# Side-chain replacements in a minibinder against a freshwater metagenome protein

The target is an unannotated protein from a freshwater metagenome, possibly a single domain of it. Its binding site comprises a strand, a neighbouring helix and several loops.

Target sequence: MAANAETAWGLRHVNLRYFNVAGAGWDDLADTQVLNLIPIVFEAINQNKKPKVYGADYNTPDGSCIRDYVHVLDLAEAHIQALDYLDVNQRQFNTFNVGTGTGSSVLEVIHQIQKTTGIDFEYEVVAGRAGDPARLISDASRIEATMGWKAKNSLVEIVESAWKALS

Starting 64-residue minibinder: MSEIIIKYKGKRYRIIFHPPVEVDDLEDLNDPREVSDDAPPTVVEINQVTIELLTDDDEEKEKQ

This is the structural model for those sequences.
Amino acid sequence: MAANAETAWGLRHVNLRYFNVAGAGWDDLADTQVLNLIPIVFEAINQNKKPKVYGADYNTPDGSCIRDYVHVLDLAEAHIQALDYLDVNQRQFNTFNVGTGTGSSVLEVIHQIQKTTGIDFEYEVVAGRAGDPARLISDASRIEATMGWKAKNSLVEIVESAWKALS
Amino acid sequence: MSEIIIKYKGKRYRIIFHPPVEVDDLEDLNDPREVSDDAPPTVVEINQVTIELLTDDDEEKEKQ
Repeated sequence: MAANAETAWGLRHVNLRYFNVAGAGWDDLADTQVLNLIPIVFEAINQNKKPKVYGADYNTPDGSCIRDYVHVLDLAEAHIQALDYLDVNQRQFNTFNVGTGTGSSVLEVIHQIQKTTGIDFEYEVVAGRAGDPARLISDASRIEATMGWKAKNSLVEIVESAWKALS
Repeated sequence: MSEIIIKYKGKRYRIIFHPPVEVDDLEDLNDPREVSDDAPPTVVEINQVTIELLTDDDEEKEKQ
């Protein structure tokens, strides 16, 4: 029985997979690692530089790429749900996508930053990057059905928390 | 790759932060491919974290 081997050796773990983590939940978490769109835009503004939009000719409503941005606090909650899930005796899955299941375009993110900060900065559209898909959105139906987890924070809350962490 | 050990509800867990992984099995992704003969294969990098429940044997090996 293949299931017995997986129960004994492989079912003691859960894999969480996600694309874009954004926002801030802890004032002291100043992870300056290479980043997501939002911190890059804030850094450009701080340096009096125009943030760059890589491509505006994608097959999307406004031409810019669409990505799934999940709030860091929602991701943290997914980790807590995964810990509780590991305490369940019968587990069907061990790998889950985490995300909102909806998307925001690069331009929507930029416009939200302008709105939240009140800073009417300009941006520069440049050539798109090779290999960038027009849309990359997480299907989180499995984690919702299995653990009851669903992202609760919107783009507004992501940008607001990121802005507050910088101020 | 980095990891931390946590205690949660009386049990210990290893949380492993992997380097981004390449996936070409995107059945769980809602990624509409571009309608182009030159569209690249659907291989994307994705962040992955593994949460592993530790057993007594694993705890013995942690005596460093």

All structures and binding effects described here are computed, not measured. The binder's fourth strand initially pairs with the target backbone from R12 to Y18, while its first two strands cover the target helix around L83. Each mutant is built from and compared with the baseline, the best design so far. Replacements always refer to the binder.

## Y13->V, Q48->Y, V49->Y and I51->F

Y13 rests on target L83 and L86. In the pairing strand, Q48 hydrogen-bonds to target R17, V49 meets Y18, and I51 contacts H79, L83 and L86. Under these replacements, predicted affinity moves sharply downward. Strand pairing survives, but Y48 loses the R17 bond, and Y49 and F51 both lie against target H79, where they may be too bulky.

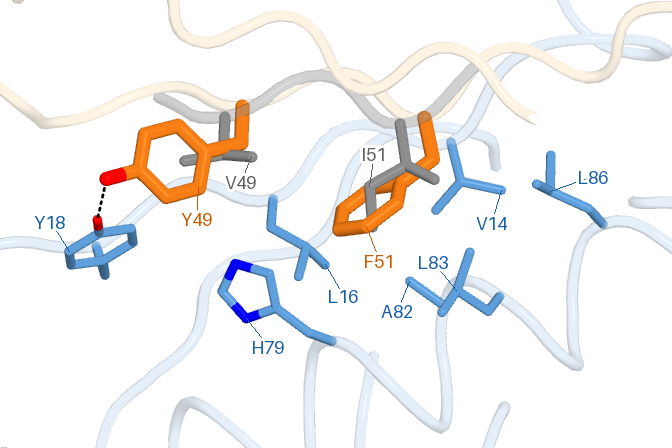
I51->F and V49->Y near target Y18, H79 and L83, with old side chains gray, new ones orange and target residues blue. Only one of the repeated predictions is pictured each time, with dashes for its possible hydrogen bonds; some don't hold up in repeat predictions, and the text doesn't count them.

## P32->M, Q48->G, I51->N and T55->V

P32 has no lasting contact and T55 grazes target R12, whereas Q48 and I51 engage the target strand. Modelled binding is severely impaired, and the mutant cannot be placed reliably. Flexible glycine may loosen the pairing strand, and polar asparagine seems ill suited to the hydrophobic patch around target L83.

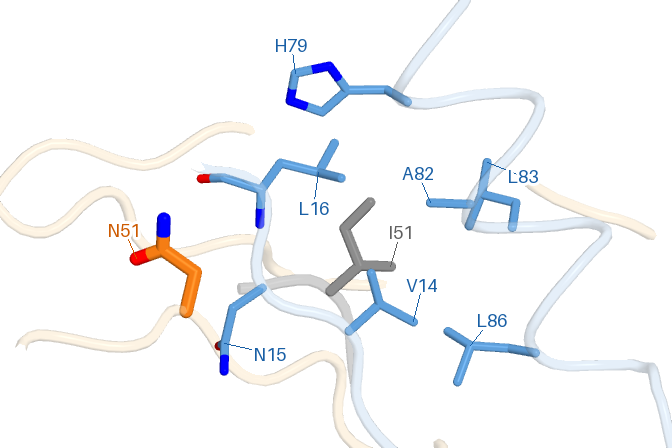
I51->N, laid onto the baseline pose, near target V14, H79, L83 and L86.

## I6->V, N30->Q, I46->Y and N47->F

I6 contacts target L83, N30 brushes I137, and I46 covers R17 through F19. The N47 side chain hydrogen-bonds to the backbone of target Y18 and F19. Introducing these replacements is expected to leave binding roughly intact, and the baseline stays. V6 loses its contact and F47 the side-chain bonds, but F47 reaches target N20, Y46 bonds to R17 and Q30 meets D139, perhaps in compensation.

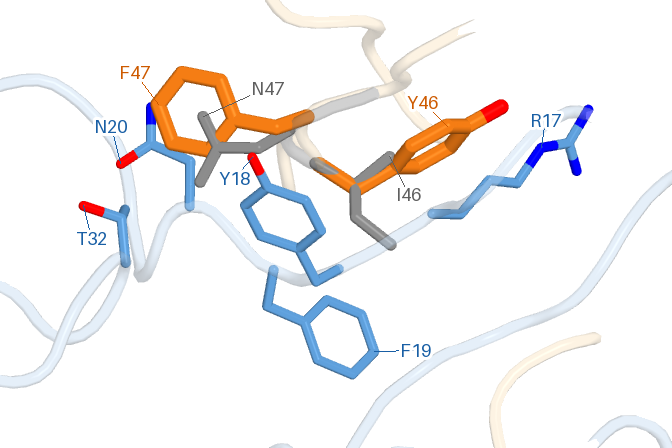
N47->F and I46->Y beside target R17, Y18, F19 and N20.

## S2->K, P32->L, E34->G and Q48->L

S2 and P32, the latter in the first helix, make no consistent contact. Loop residue E34 skims target D132 and A134, and Q48 bonds to R17. Predicted affinity moves upward, and this mutant becomes the baseline.

The binder repositions. L32 lies against target R17 and F19, with backbone bonds to N97 and D139, and G34 pairs with the backbone of I137. L48 keeps only target N15, while R17 forms salt bridges with binder D28 and D31. Removing proline frees a backbone amide and glycine permits tight turns, which may explain the closer fit, although no replacement is tested alone.

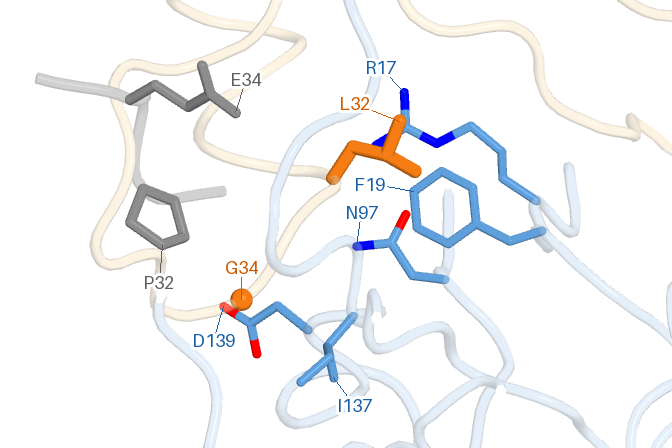
P32->L and E34->G near target R17, F19, N97, I137 and D139, with the old binder laid onto the new pose.

## D37->M, I46->L, T50->A and D58->Y

D37 and D58 form salt bridges with target R135 and R12, respectively. I46 contacts target R17 and F19, and T50 bonds to N15. Computed binding is strongly impaired. L46 keeps its neighbours, but both salt bridges and the N15 bond disappear, as do the L32 backbone bonds. The accumulated polar losses are a plausible cause.

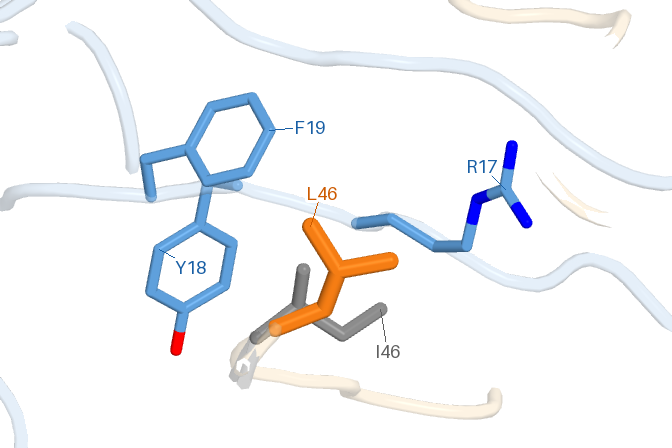
I46->L beside target R17, Y18 and F19.

## D28->S, D31->V, I46->L and E52->D

D28 pairs with target R17, and D31 with both R17 and R142. I46 sits on target R17 and F19, while E52 only skirts R12 and H13. Introducing these replacements is predicted to lower binding greatly. The pose changes, V31 meets target F19, and the other new residues make no stable contact. Stripping acids from beside the target arginines probably unseats the first helix.

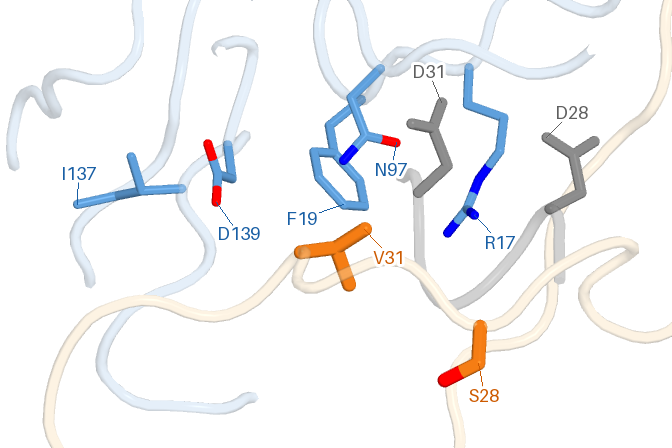
D31->V and D28->S near target R17, F19 and N97, with the old binder laid onto the new pose.

## K2->Q, F17->V, D31->V and E45->R

K2 is free of the target, and binder F17 and E45 lightly touch target H79 and F19, respectively. D31 bridges target R17 and R142. Modelled affinity moves downward. In a shifted pose, V31 rests on target N97 without salt bridges, and L32 loses its backbone bonds. This again suggests that the aspartate helps position the helix.

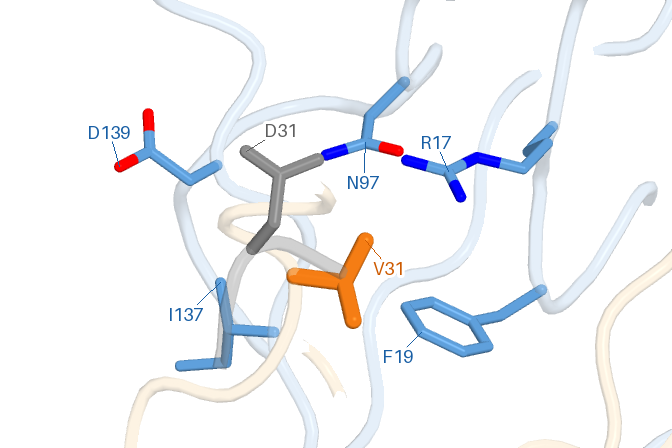
D31->V near target R17, F19 and N97, with the old binder laid onto the new pose.

## Y8->F and D28->Y

Y8, in the first strand, lies on target L83 and hydrogen-bonds to D84, while D28 pairs with R17. Predicted binding is impaired. F8 reaches target I80 but lacks the hydroxyl for D84. Y28 bonds to target R142 as the binder shifts and D31 loses its salt bridges. Either disturbance could be responsible.

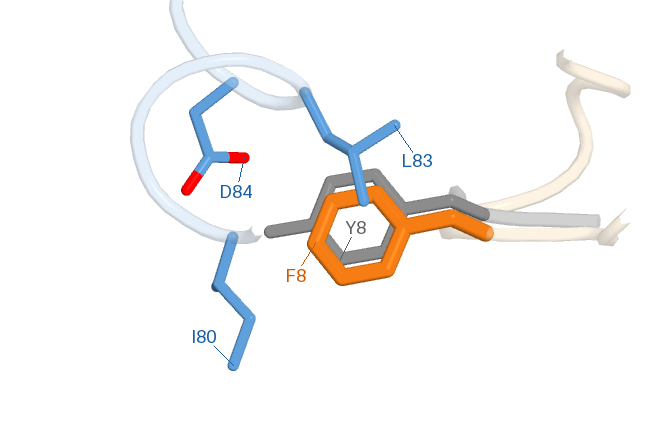
Y8->F against target I80, L83 and D84.

## K9->P, L32->K, R33->K and D38->Y

K9 forms a salt bridge with target D84, L32 covers R17 and F19, R33 contacts L136, and D38 bonds to the backbone of A134. Introducing these replacements is expected to lower binding. Y38 finds target P133, but the K9 and D31 salt bridges vanish, K32 makes little contact, and K33 approaches target R135. Positive charge seems poorly placed among these arginines.

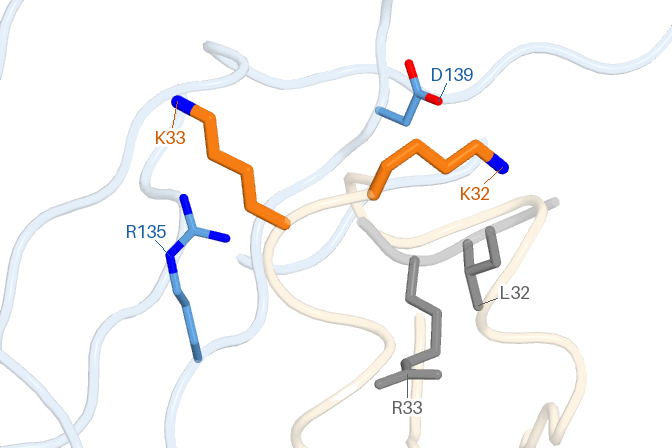
L32->K and R33->K near target R135 and D139, with the old binder laid onto the new pose.

## Y13->I, P41->L, E45->M and N47->L

Y13 spans target L83 and L86, P41 meets P133, E45 grazes F19, and N47 bonds to the F19 backbone. Computed affinity moves steeply downward. The pose shifts, and the contacts with target L86 and P133 go, along with that bond and the L32 backbone bonds. Several weakened footholds probably add up.

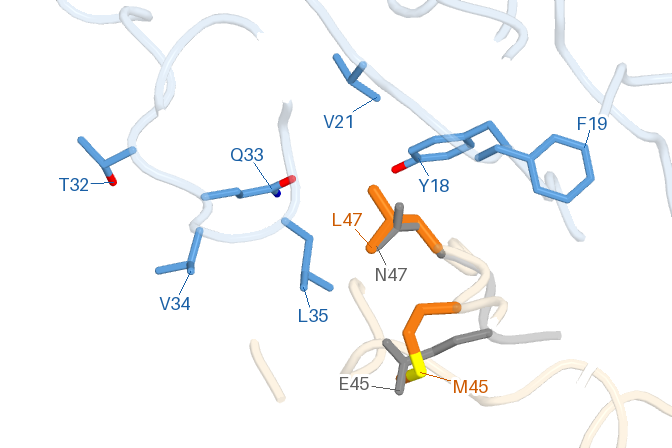
N47->L and E45->M near target Y18, F19 and Q33.

## K11->A, P41->Y, N47->I and L48->Q

K11 pairs with target D87, P41 rests on P133, N47 bonds to the F19 backbone, and L48 touches N15. Modelled binding is impaired. A11 and Y41 lose contact, and I47 keeps strand pairing without the side-chain bond. Q48 regains target R17 while binder D31 loses it, suggesting competition for this arginine.

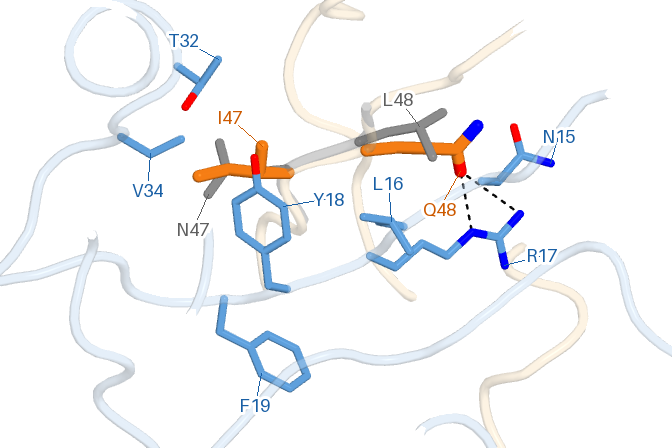
N47->I and L48->Q along target N15, R17, Y18 and F19.

## E45->A and N47->V

E45 is marginal to target F19, whereas N47 bonds to its backbone. Introducing the pair is predicted to lower binding. A45 remains marginal and V47 still pairs with target Y18, so the missing side-chain bond is the likeliest cause. The earlier mutant with N47->F tolerates that loss, perhaps through its added contacts.

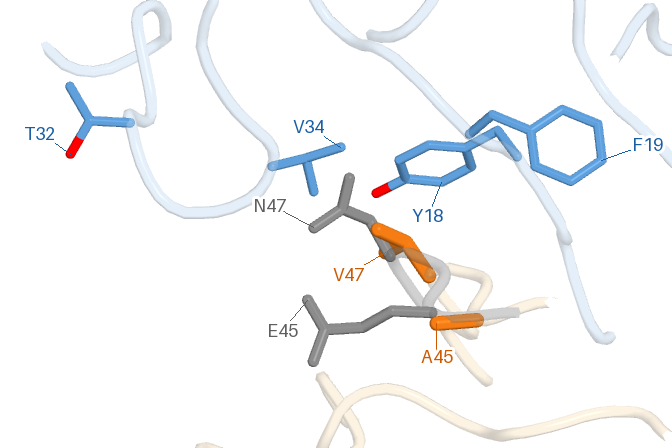
N47->V and E45->A beside target Y18 and F19.

## Y8->H and T55->A

Y8 both lies against and bonds to target D84 beside L83, while T55 brushes R12. Predicted affinity moves downward. H8 retains the bond but covers less of the helix, and the D28–R17 and D31–R142 salt bridges to the target lapse. Together with Y8->F, this suggests that both the size and the hydroxyl of tyrosine matter.

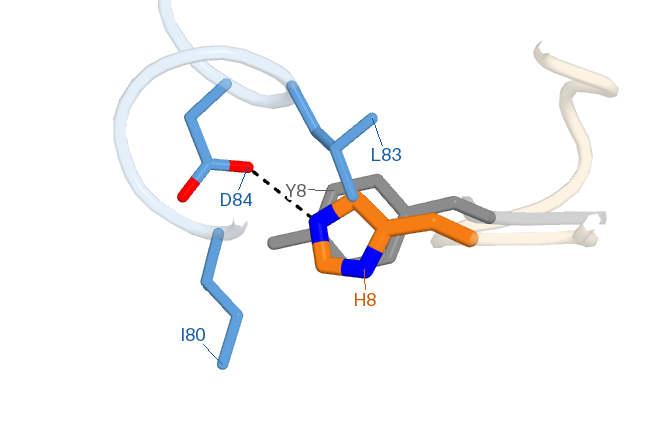
Y8->H against target I80, L83 and D84.

## D31->K and V49->F

D31 bridges target R17 and R142, and V49 pairs with the backbone of L16. Computed binding is severely impaired, with no dependable arrangement of the complex. Lysine would face like charges, and phenylalanine may crowd the strand as tyrosine appears to, but their effects cannot be separated.

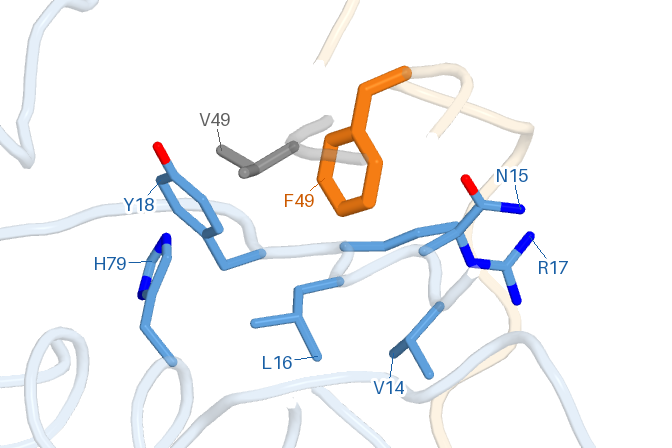
V49->F, laid onto the baseline pose, near target L16, Y18 and H79.

## R33->K and I51->A

R33 lies on target L136, and I51 on H79 and L86. Introducing these replacements is expected to lower binding. K33 gains bonds to target G101 and I137, but A51 keeps only its backbone pairing with V14. Alanine probably leaves the hydrophobic patch underfilled.

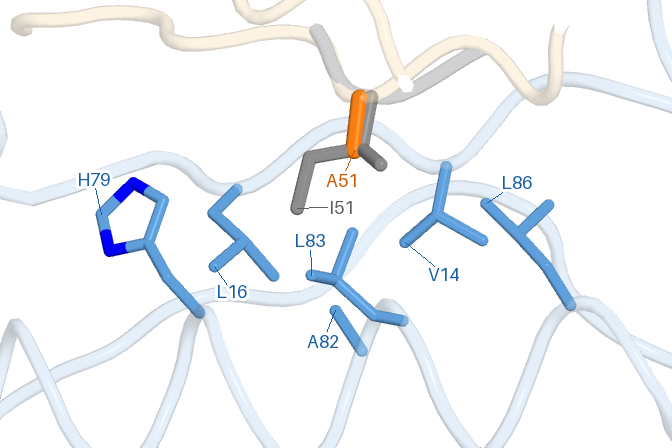
I51->A near target V14, H79, L83 and L86.

## I6->K, L32->I, D38->E and V49->I

I6 contacts target L83, L32 covers R17 and F19, D38 bonds to A134, and V49 pairs with L16. Predicted affinity hardly moves, so the baseline stays. K6 still reaches target L83, and I49 adds Y18, W26 and L75. However, I32 moves to target L136, and D31, G34 and E38 lose bonds. Gains and losses may cancel.

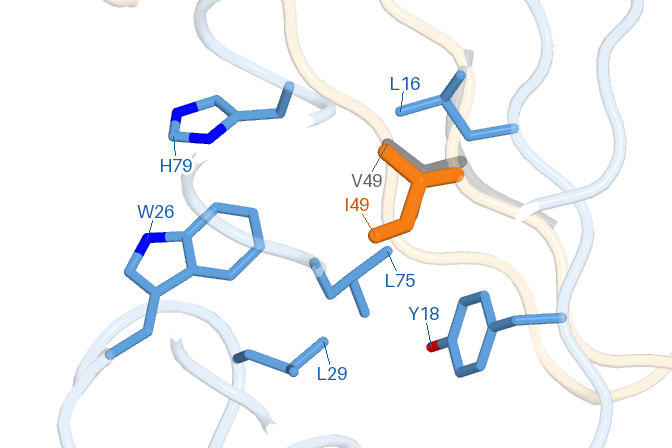
V49->I among target L16, Y18, W26 and L75.

## I6->F and E52->A

I6 rests on target L83, and E52 skirts R12 and H13. Modelled binding is essentially preserved, and the baseline is retained. Both new residues keep the same neighbours, suggesting that neither position is demanding.

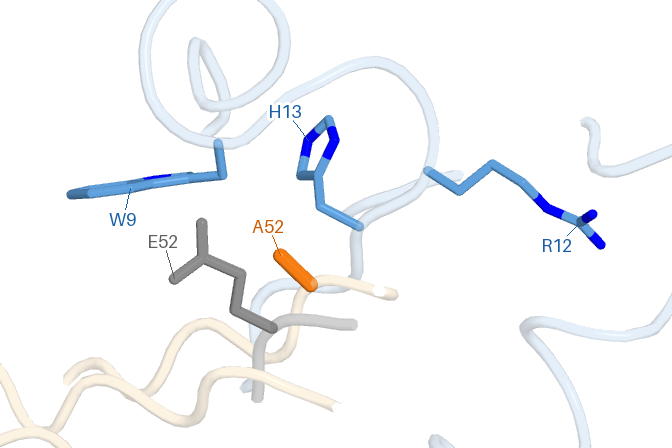
E52->A near target W9, R12 and H13.

## R33->L and V49->I

R33 contacts target L136, and V49 pairs with the L16 backbone. Introducing this pair is predicted to raise binding, and both replacements are carried forward. L33 settles on target F19, while I49 keeps the pairing and reaches Y18 and H79. Isoleucine plausibly fills spare room, and leucine removes positive charge from an arginine-rich region. V49->I brings no net gain in its earlier combination, so the credit remains with the pair.

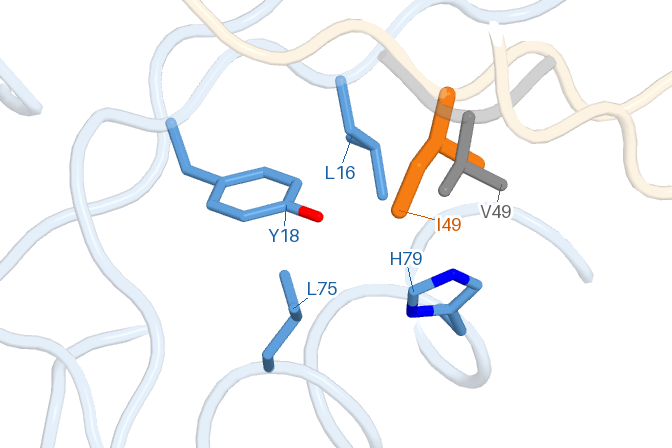
V49->I among target L16, Y18, L75 and H79.

## The resulting design

This last mutant is the best overall. It carries S2->K, P32->L, R33->L, E34->G, Q48->L and V49->I, and is predicted to bind far better than the starting design, with a confidently modelled interface.

Final sequence: MKEIIIKYKGKRYRIIFHPPVEVDDLEDLNDLLGVSDDAPPTVVEINLITIELLTDDDEEKEKQ

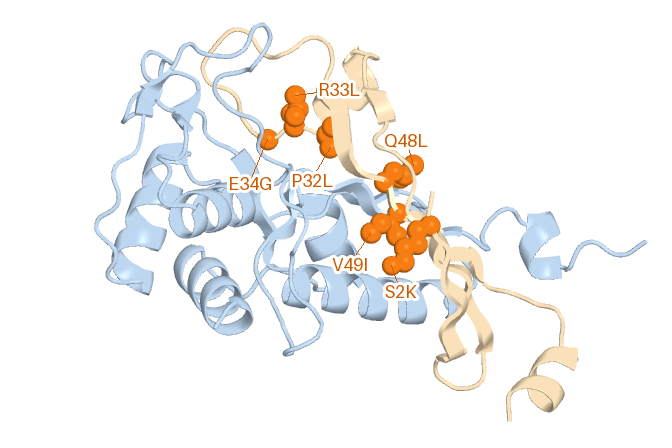
The final complex, with the target pale blue, the binder pale orange and side chains that differ from the start as orange spheres.

## What the target asks of a binder

The predictions favor a binder strand paired with target R12 through Y18, with isoleucine at binder positions 49 and 51 facing the helix around target H79. Asparagine at 47 and threonine at 50 add hydrogen bonds along this strand. Tyrosines at binder 8 and 13 cover target L83, flanked by lysines at 9 and 11 that meet D84 and D87.

On the other side, they favor aspartates at binder 28, 31 and 37 opposite the target arginines, leucines at 32 and 33 against target F19, and glycine at 34 beside I137. Binder positions 6 and 52 appear tolerant.

The predictions argue against aromatic rings at 49 or 51, small or polar residues at 51, aliphatic residues at 13 or 47, loss of the acid at 31, and lysine at 31 through 33. Because every mutant combines replacements, these preferences remain inferences.